Student: The target is phosphoribosyl-ATP pyrophosphohydrolase, and its site is a mostly helical stretch with an adjoining loop. The binder is a 64-residue minibinder.

Target sequence: MSDTLQNTAEWFRQASPTPSAQNLSTQMGVHFEEVREMILELTPRTPEADVILKAANAALENLQALLKRDATAIGVHPGDHKLFLDSLCDQIVTATGVGTFFGMDVPGAMAEVNASNWSKFVDGKPIRDPDTQKILKGPDYFKPDLTKYLPQ

Starting binder: NKDEETFAKIDRAYNDFQAKNGKALDAYEESDDEEEARRLIELAVELTEIWVEQAEEILEEARQ

Computed backbone of the complex, before any changes:
Amino acid sequence: MSDTLQNTAEWFRQASPTPSAQNLSTQMGVHFEEVREMILELTPRTPEADVILKAANAALENLQALLKRDATAIGVHPGDHKLFLDSLCDQIVTATGVGTFFGMDVPGAMAEVNASNWSKFVDGKPIRDPDTQKILKGPDYFKPDLTKYLPQ
Amino acid sequence: NKDEETFAKIDRAYNDFQAKNGKALDAYEESDDEEEARRLIELAVELTEIWVEQAEEILEEARQ
């Protein structure tokens, strides 16, 4: 766990060593996009639950678009940075808890995802599209396969 | 059964909402005109409110 978190933080430092305000806002939007993707994997068993899930998805879709486009709309007051960091830690803890209660090997899956992310780089450095500045997939890139981390 | 019909009504309303809202948000993210961007995010808020109202009506009808 600590090795994977350290490697993930280093990956982002290599990808964006001097993040702009828009880079920060966009990263928050991408984070909420991942929450939406988890919501879409939930199966409602009642019509009320279905409406609740869809309403949450719609709200998060709007939030992610706002964050990805407009760094001035939402921010974190500097006086709240400690509380914000605590919230980020709690998200990591609770996501790990969900996977653990499902019997999934979350630490193993995270190591695979981390290895996949680093496989985008060449010699530990990002390659960028000169037109879009997006990080390209290097020649040794592989997609993670999480099948072996599911419960048996 | 009645729940299956209610799920289908919710799906149809939501898919219609998503088609419209997705286009608005795609245009919003690509817009470099601040007045157009404001109109598009305001449209997304309005479409979301309409979706919630439709969903509430579907649930209310199912309870009757």

How do they meet?

Tutor: All structures and outcomes here are computed, not measured. Two binder helices lie along the target, from its Pro47 and Val51, past Lys54, Glu61 and Asn62, to Ala65, Leu66 and Arg69. Each round makes substitutions in the parent sequence, meaning the best binder so far.

Student: Would aspartate 11 to glutamate, tyrosine 14 to phenylalanine and leucine 59 to threonine be preferred over the start?

Tutor: No, the start is predicted to bind far better. Phe14 lacks the hydroxyl for a hydrogen bond to target Asn57, and Thr59 offers less nonpolar surface to target Pro47, Glu48 and Val51. Either might matter, but the variant has no reliable placement.

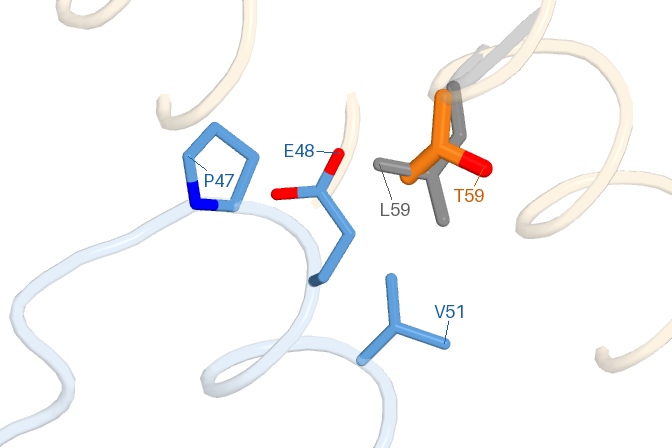
Leucine 59 to threonine beside target Pro47, Glu48 and Val51, with the old side chain gray, the new orange and the target blue. Only one of the repeated predictions is pictured each time, with dashes for its possible hydrogen bonds; the text follows the consensus of the predictions, so the two can differ.

Student: Aspartate 3 to tryptophan with leucine 25 to isoleucine leaves binding about equal. True or false?

Tutor: False; predicted binding is far worse. Binder Asp3 rests on target Pro47, and Leu25 on target Glu61, Asn62 and Ala65. Added bulk or altered branching may fit poorly, though the new contacts are too uncertain to tell.

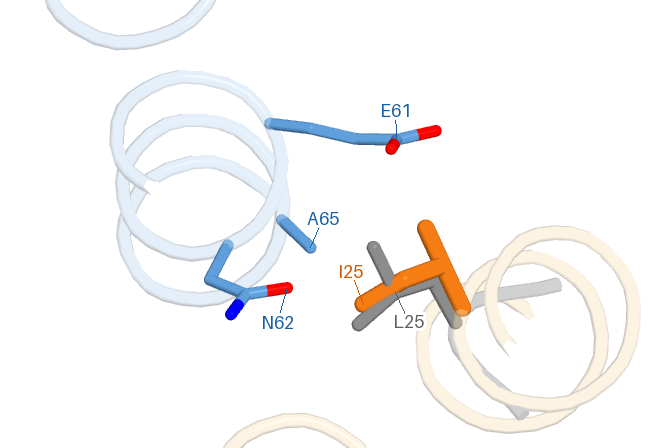
Leucine 25 to isoleucine beside target Glu61, Asn62 and Ala65.

Student: For tighter binding, is a variant with isoleucine 10 to valine, phenylalanine 17 to aspartate and aspartate 33 to alanine worth synthesizing?

Tutor: No, it is expected to bind much worse, and no clear arrangement emerges. Valine shortens a side chain lying on target Pro47, Val51 and Lys54, while aspartate puts charge where a ring covers target Ala58. Both plausibly hurt; binder Asp33 only grazes target Arg69.

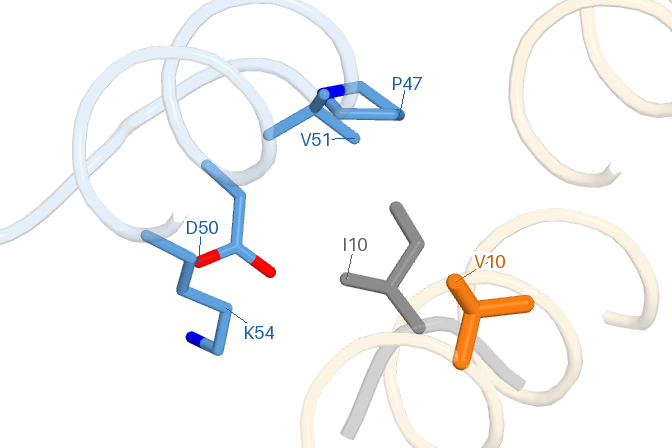
Isoleucine 10 to valine, overlaid on the parent pose, near target Pro47, Val51 and Lys54.

Student: What is the net effect of phenylalanine 7 to histidine, leucine 25 to isoleucine and aspartate 32 to glutamate?

Tutor: A large predicted loss. Binder His7 gains a hydrogen bond to target Asp50 but leaves Pro47, and Ile25 leaves target Glu61. Despite some new contacts elsewhere, hydrogen bonds from binder Gln18 to target Glu61 and from binder Tyr28 to target Arg69 disappear, suggesting a loosening along the site.

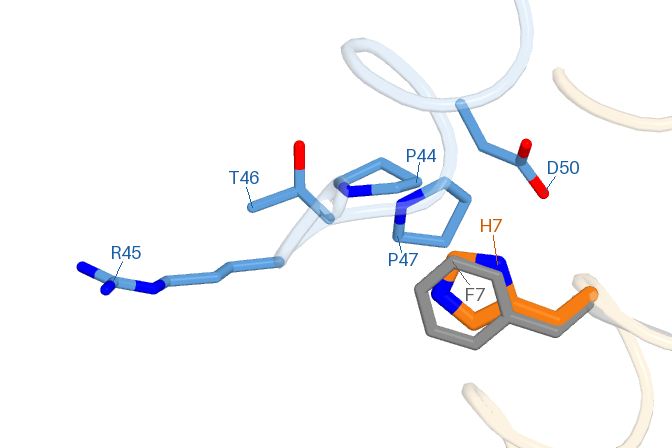
Phenylalanine 7 to histidine beside target Thr46, Pro47 and Asp50.

Student: Would asparagine 21 to tyrosine, aspartate 33 to serine and leucine 59 to tyrosine engage the target better?

Tutor: No, predictions strongly favor the parent sequence. There, Asn21 hydrogen-bonds to target Asn62 and Leu59 sits against target Pro47, Glu48 and Val51. Two large rings may crowd these spots, but no dependable model shows it.

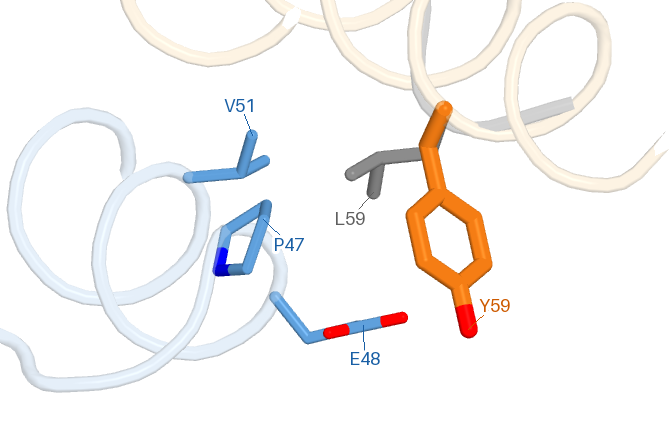
Leucine 59 to tyrosine, overlaid on the parent pose, near target Pro47, Glu48 and Val51.

Student: True or false: tyrosine 28 to phenylalanine with tryptophan 51 to phenylalanine binds about like the parent sequence.

Tutor: False; it is predicted to bind better, and both substitutions carry forward. Binder Phe28 retains the packing on target Ala65, Leu66 and Arg69, and the backbone hydrogen bond to that arginine. Binder Phe51 still meets target Lys54. Less polar rings may suit these surfaces, but the unchanged contacts don't explain the gain.

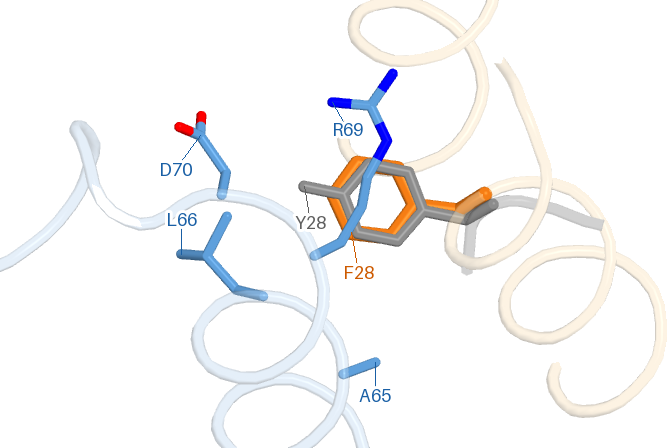
Tyrosine 28 to phenylalanine beside target Ala65, Leu66 and Arg69.

Student: Is serine 31 to aspartate with leucine 59 to methionine worth making?

Tutor: No, computed binding is far weaker, with the geometry unresolved. Aspartate might disturb the binder loop where Ser31 makes a backbone hydrogen bond to target Arg69. Flexible methionine might also settle less well than leucine against target Pro47 and Val51.

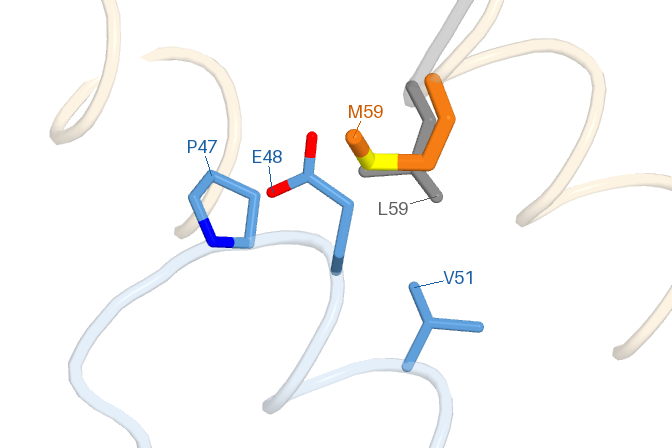
Leucine 59 to methionine beside target Pro47, Glu48 and Val51.

Student: What do isoleucine 10 to tryptophan, asparagine 21 to lysine and glutamate 34 to tyrosine do overall?

Tutor: They sharply reduce predicted binding. Tyrosine cannot keep binder Glu34's salt bridge to target Arg69, and tryptophan may overfill the space by target Val51. Lysine replaces a hydrogen-bond partner of target Asn62. Without a trustworthy structure, the cause stays open.

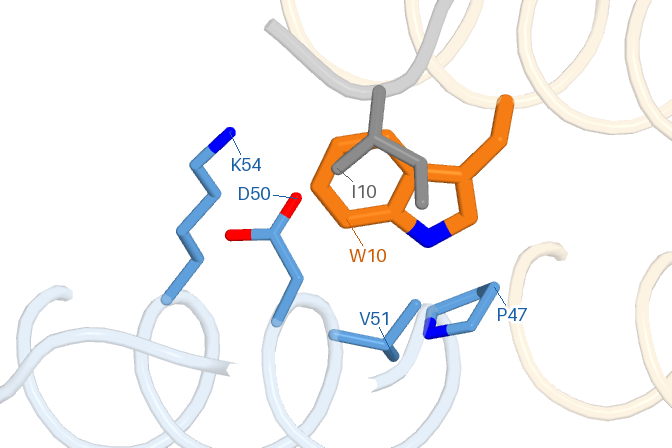
Isoleucine 10 to tryptophan beside target Pro47, Asp50, Val51 and Lys54.

Student: Would alanine 44 to tyrosine with valine 52 to tyrosine be preferred?

Tutor: No, the parent sequence binds far better in the predictions. Its Ala44 and Val52 just brush target Asn62 and Ala55, respectively. The variant cannot be placed with confidence; perhaps these gaps are too narrow for rings.

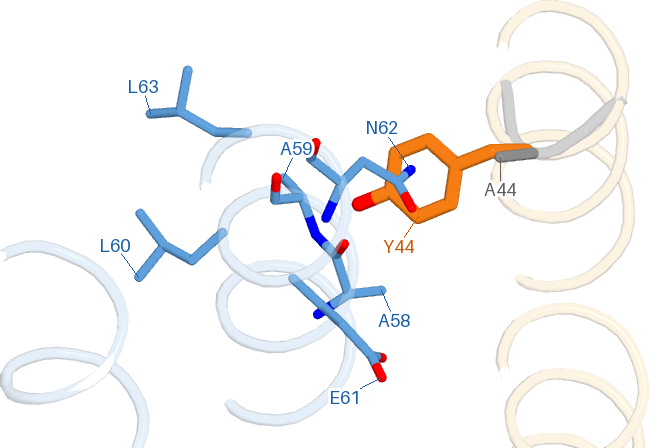
Alanine 44 to tyrosine, overlaid on the parent pose, near target Ala58, Ala59 and Asn62.

Student: Glutamate 34 to proline with alanine 44 to glycine makes little difference. True or false?

Tutor: False; modelled binding is much worse. Binder Gly44 gains a backbone hydrogen bond to target Asn62, but Pro34 gives up the salt bridge to target Arg69, and binder Glu29 leaves target Ala65. Proline and glycine can also destabilize helices.

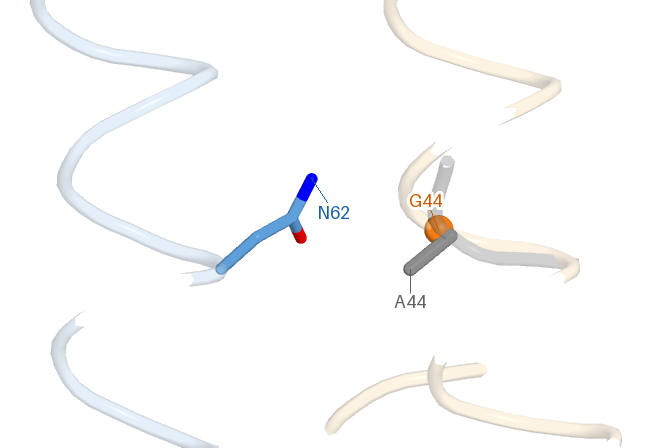
Alanine 44 to glycine beside target Asn62.

Student: Does aspartate 11 to isoleucine with arginine 63 to serine merit synthesis?

Tutor: No, expect far weaker binding. Two salt bridges become impossible: binder Asp11 to target Lys54, and binder Arg63 to target Glu48. Relieving Asp11's repulsion with target Asp50 apparently doesn't compensate, although the new interface is uncertain.

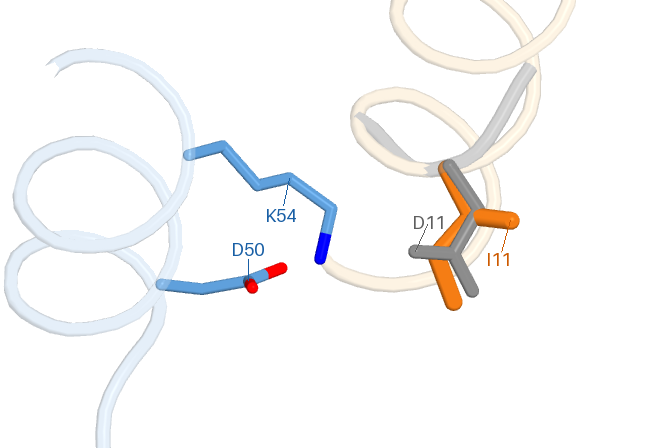
Aspartate 11 to isoleucine beside target Asp50 and Lys54.

Student: What is the net result of aspartate 3 to asparagine, asparagine 21 to leucine and phenylalanine 28 to leucine?

Tutor: A large computed loss, with no settled binding mode. Asn3 removes a charge beside target Pro47, Leu21's side chain cannot hydrogen-bond to target Asn62, and Leu28 offers less surface to target Ala65 and Leu66. Any could contribute.

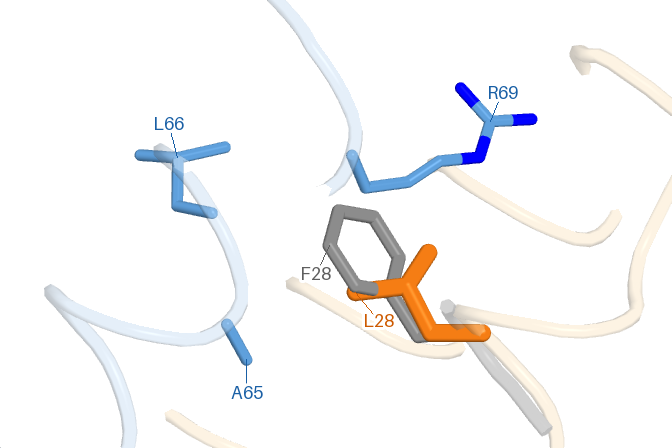
Phenylalanine 28 to leucine, overlaid on the parent pose, near target Ala65, Leu66 and Arg69.

Student: Would isoleucine 10 to glutamate with arginine 63 to leucine beat the parent sequence?

Tutor: No, it is predicted to bind far worse. Binder Glu10 still touches target Pro47 and Val51, but loses Lys54 and brings negative charge near Asp50. Binder Leu63 also forfeits the salt bridge to target Glu48. Both changes seem ill suited to this acidic end of the site.

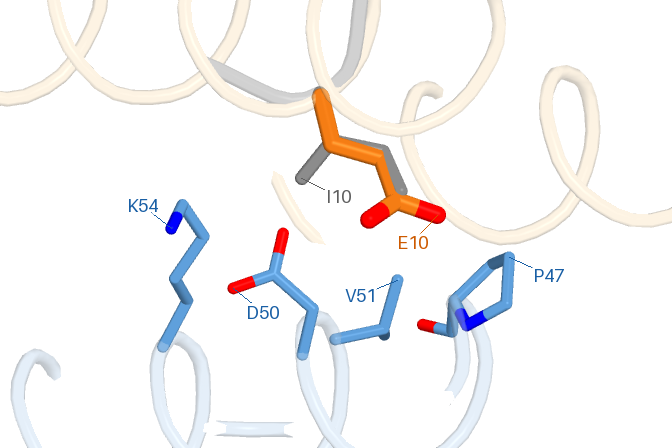
Isoleucine 10 to glutamate beside target Pro47, Asp50, Val51 and Lys54.

Student: True or false: aspartate 16 to threonine with alanine 55 to glycine binds about equally.

Tutor: False; predicted binding improves, and both join the parent sequence. Binder position 16 has no stable target contact either way. Gly55 mostly withdraws from target Val51, while binder Ile10 gains contact with target Asp50. Losing a methyl may let the helices settle differently, or losing a negative charge may help; neither is isolated.

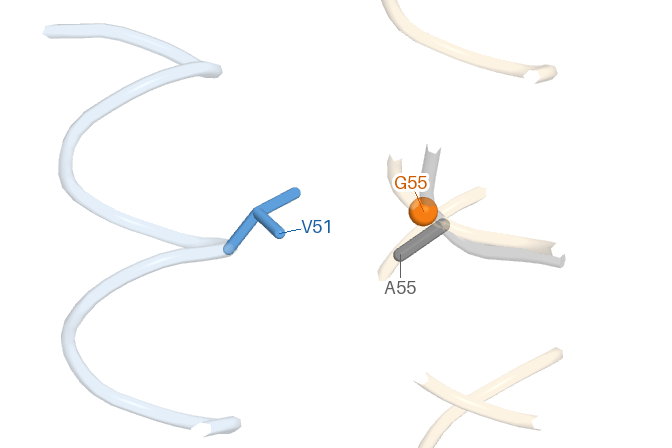
Alanine 55 to glycine beside target Val51.

Student: Is the combination of phenylalanine 7 to methionine, phenylalanine 28 to leucine and glycine 55 to alanine worth synthesizing?

Tutor: No, its predicted binding is much weaker. Met7 trades target Thr46 for Pro44, and Leu28 holds target Arg69 but loses Ala65 and Leu66. Binder Ala55 regains target Val51 as Ile10 leaves target Asp50. The rings may provide coverage these replacements cannot.

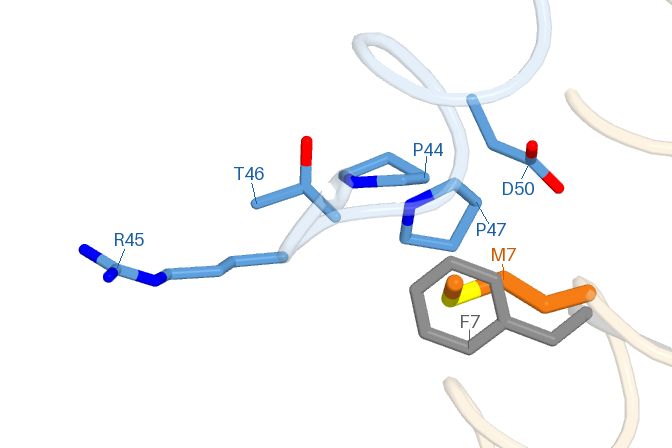
Phenylalanine 7 to methionine beside target Pro44, Thr46, Pro47 and Asp50.

Student: On balance, what do glutamate 29 to aspartate and glycine 55 to glutamine do?

Tutor: They bring a large modelled loss. The shorter Asp29 may not reach target Ala65, and glutamine may crowd target Val51, though the variant's position is too doubtful to check.

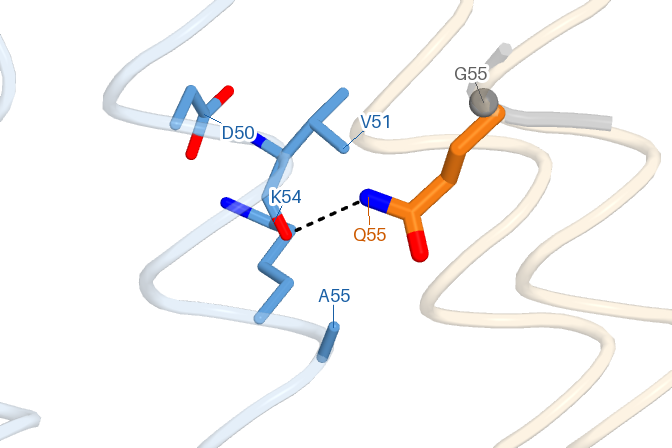
Glycine 55 to glutamine beside target Val51, Lys54 and Ala55.

Student: Would phenylalanine 17 to leucine, leucine 25 to lysine and phenylalanine 28 to leucine be preferred?

Tutor: No, the parent sequence is predicted to bind far better. Leu17 only skims target Ala58, Lys25 loses target Ala65 and scarcely reaches Glu61, and Leu28 leaves target Ala65 and Leu66. Binder Asn21's hydrogen bond to target Asn62 also goes. Extra packing by binder Thr48 and Phe51 seems insufficient.

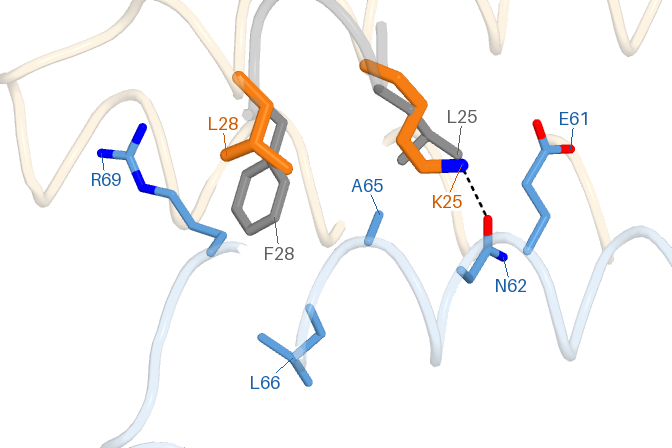
Phenylalanine 28 to leucine and leucine 25 to lysine beside target Glu61, Ala65, Leu66 and Arg69.

Student: Phenylalanine 7 to leucine with tyrosine 14 to aspartate leaves binding about equal. True or false?

Tutor: False; computed binding is far worse. Leu7 keeps only target Asp50, losing Thr46 and Pro47. Asp14 still touches target Lys54 but drops the hydrogen bond to Asn57, and binder Ile10 loses target Asp50. Both replacements probably lack reach.

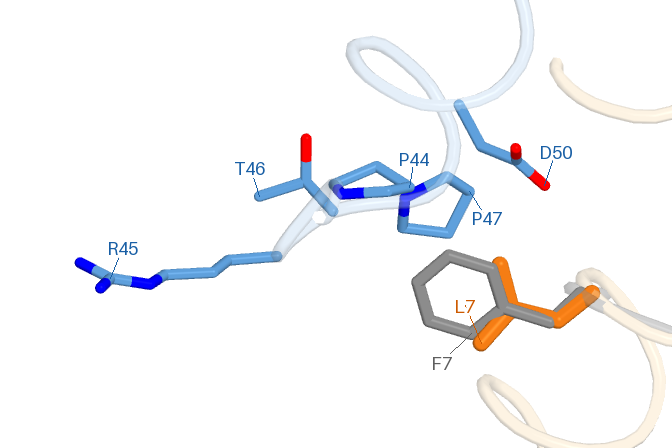
Phenylalanine 7 to leucine beside target Thr46, Pro47 and Asp50.

Student: Is a variant with phenylalanine 17 to valine, asparagine 21 to lysine and glutamate 35 to aspartate worth making?

Tutor: Likely yes; it is predicted to bind better, and all three are kept. Binder Lys21 preserves the hydrogen bond to target Asn62, adds one to target Ala58's backbone, and lies along target Glu61, forming a salt bridge. Val17 leaves target Ala58, but binder Thr48 now meets it, and binder Phe51 adds target Val51 and Ala55. Binder Asp35 makes no lasting contact. Lysine's reach and charge may help, but it also appears in an earlier losing variant, so context probably matters.

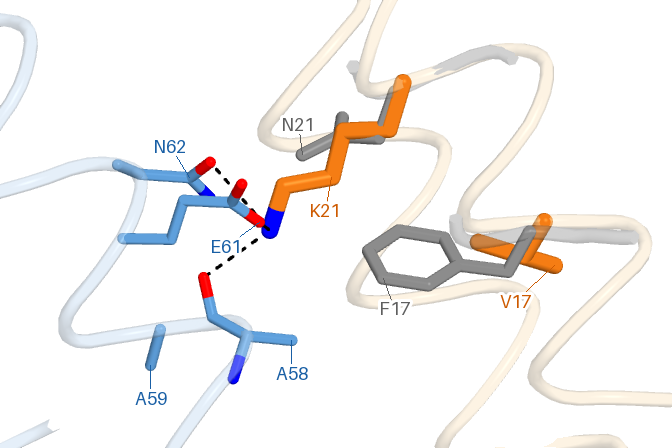
Asparagine 21 to lysine and phenylalanine 17 to valine beside target Ala58, Glu61 and Asn62.

Student: Which design is best overall?

Tutor: That one, predicted to bind far better than the start. It carries Thr16, Val17, Lys21, Phe28, Asp35, Phe51 and Gly55.

Final binder: NKDEETFAKIDRAYNTVQAKKGKALDAFEESDDEDEARRLIELAVELTEIFVEQGEEILEEARQ

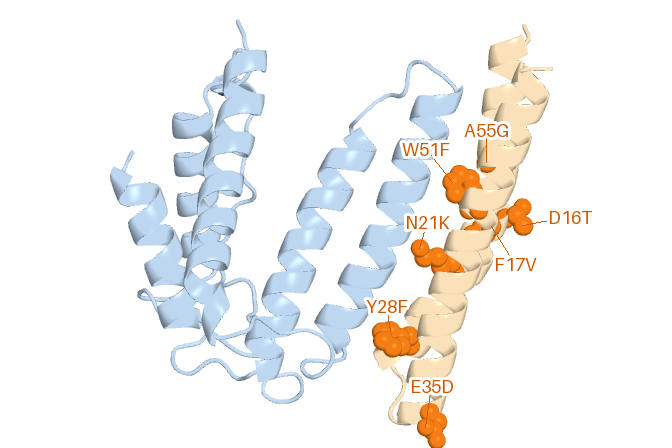
The final complex, with the target pale blue, the binder pale orange and side chains that differ from the start as orange spheres.

Student: What does this target want from a binder?

Tutor: The predictions favor nonpolar coverage at both ends: binder Phe7, Ile10 and Leu59 around target Pro47 and Val51, and binder Phe28 over target Ala65 and Leu66. Between them, they favor binder Tyr14 and Phe51 against target Lys54, and binder Lys21 and Leu25 at target Glu61. Acids at binder positions 11 and 34 pair with target Lys54 and Arg69.

The predictions disfavor variants that replace the phenylalanines at binder positions 7 or 28 with non-aromatic side chains, add bulk at 44, 52 or 55, put an acid at 10, or remove salt bridges. Since the substitutions here always come in groups, each of these preferences remains an inference.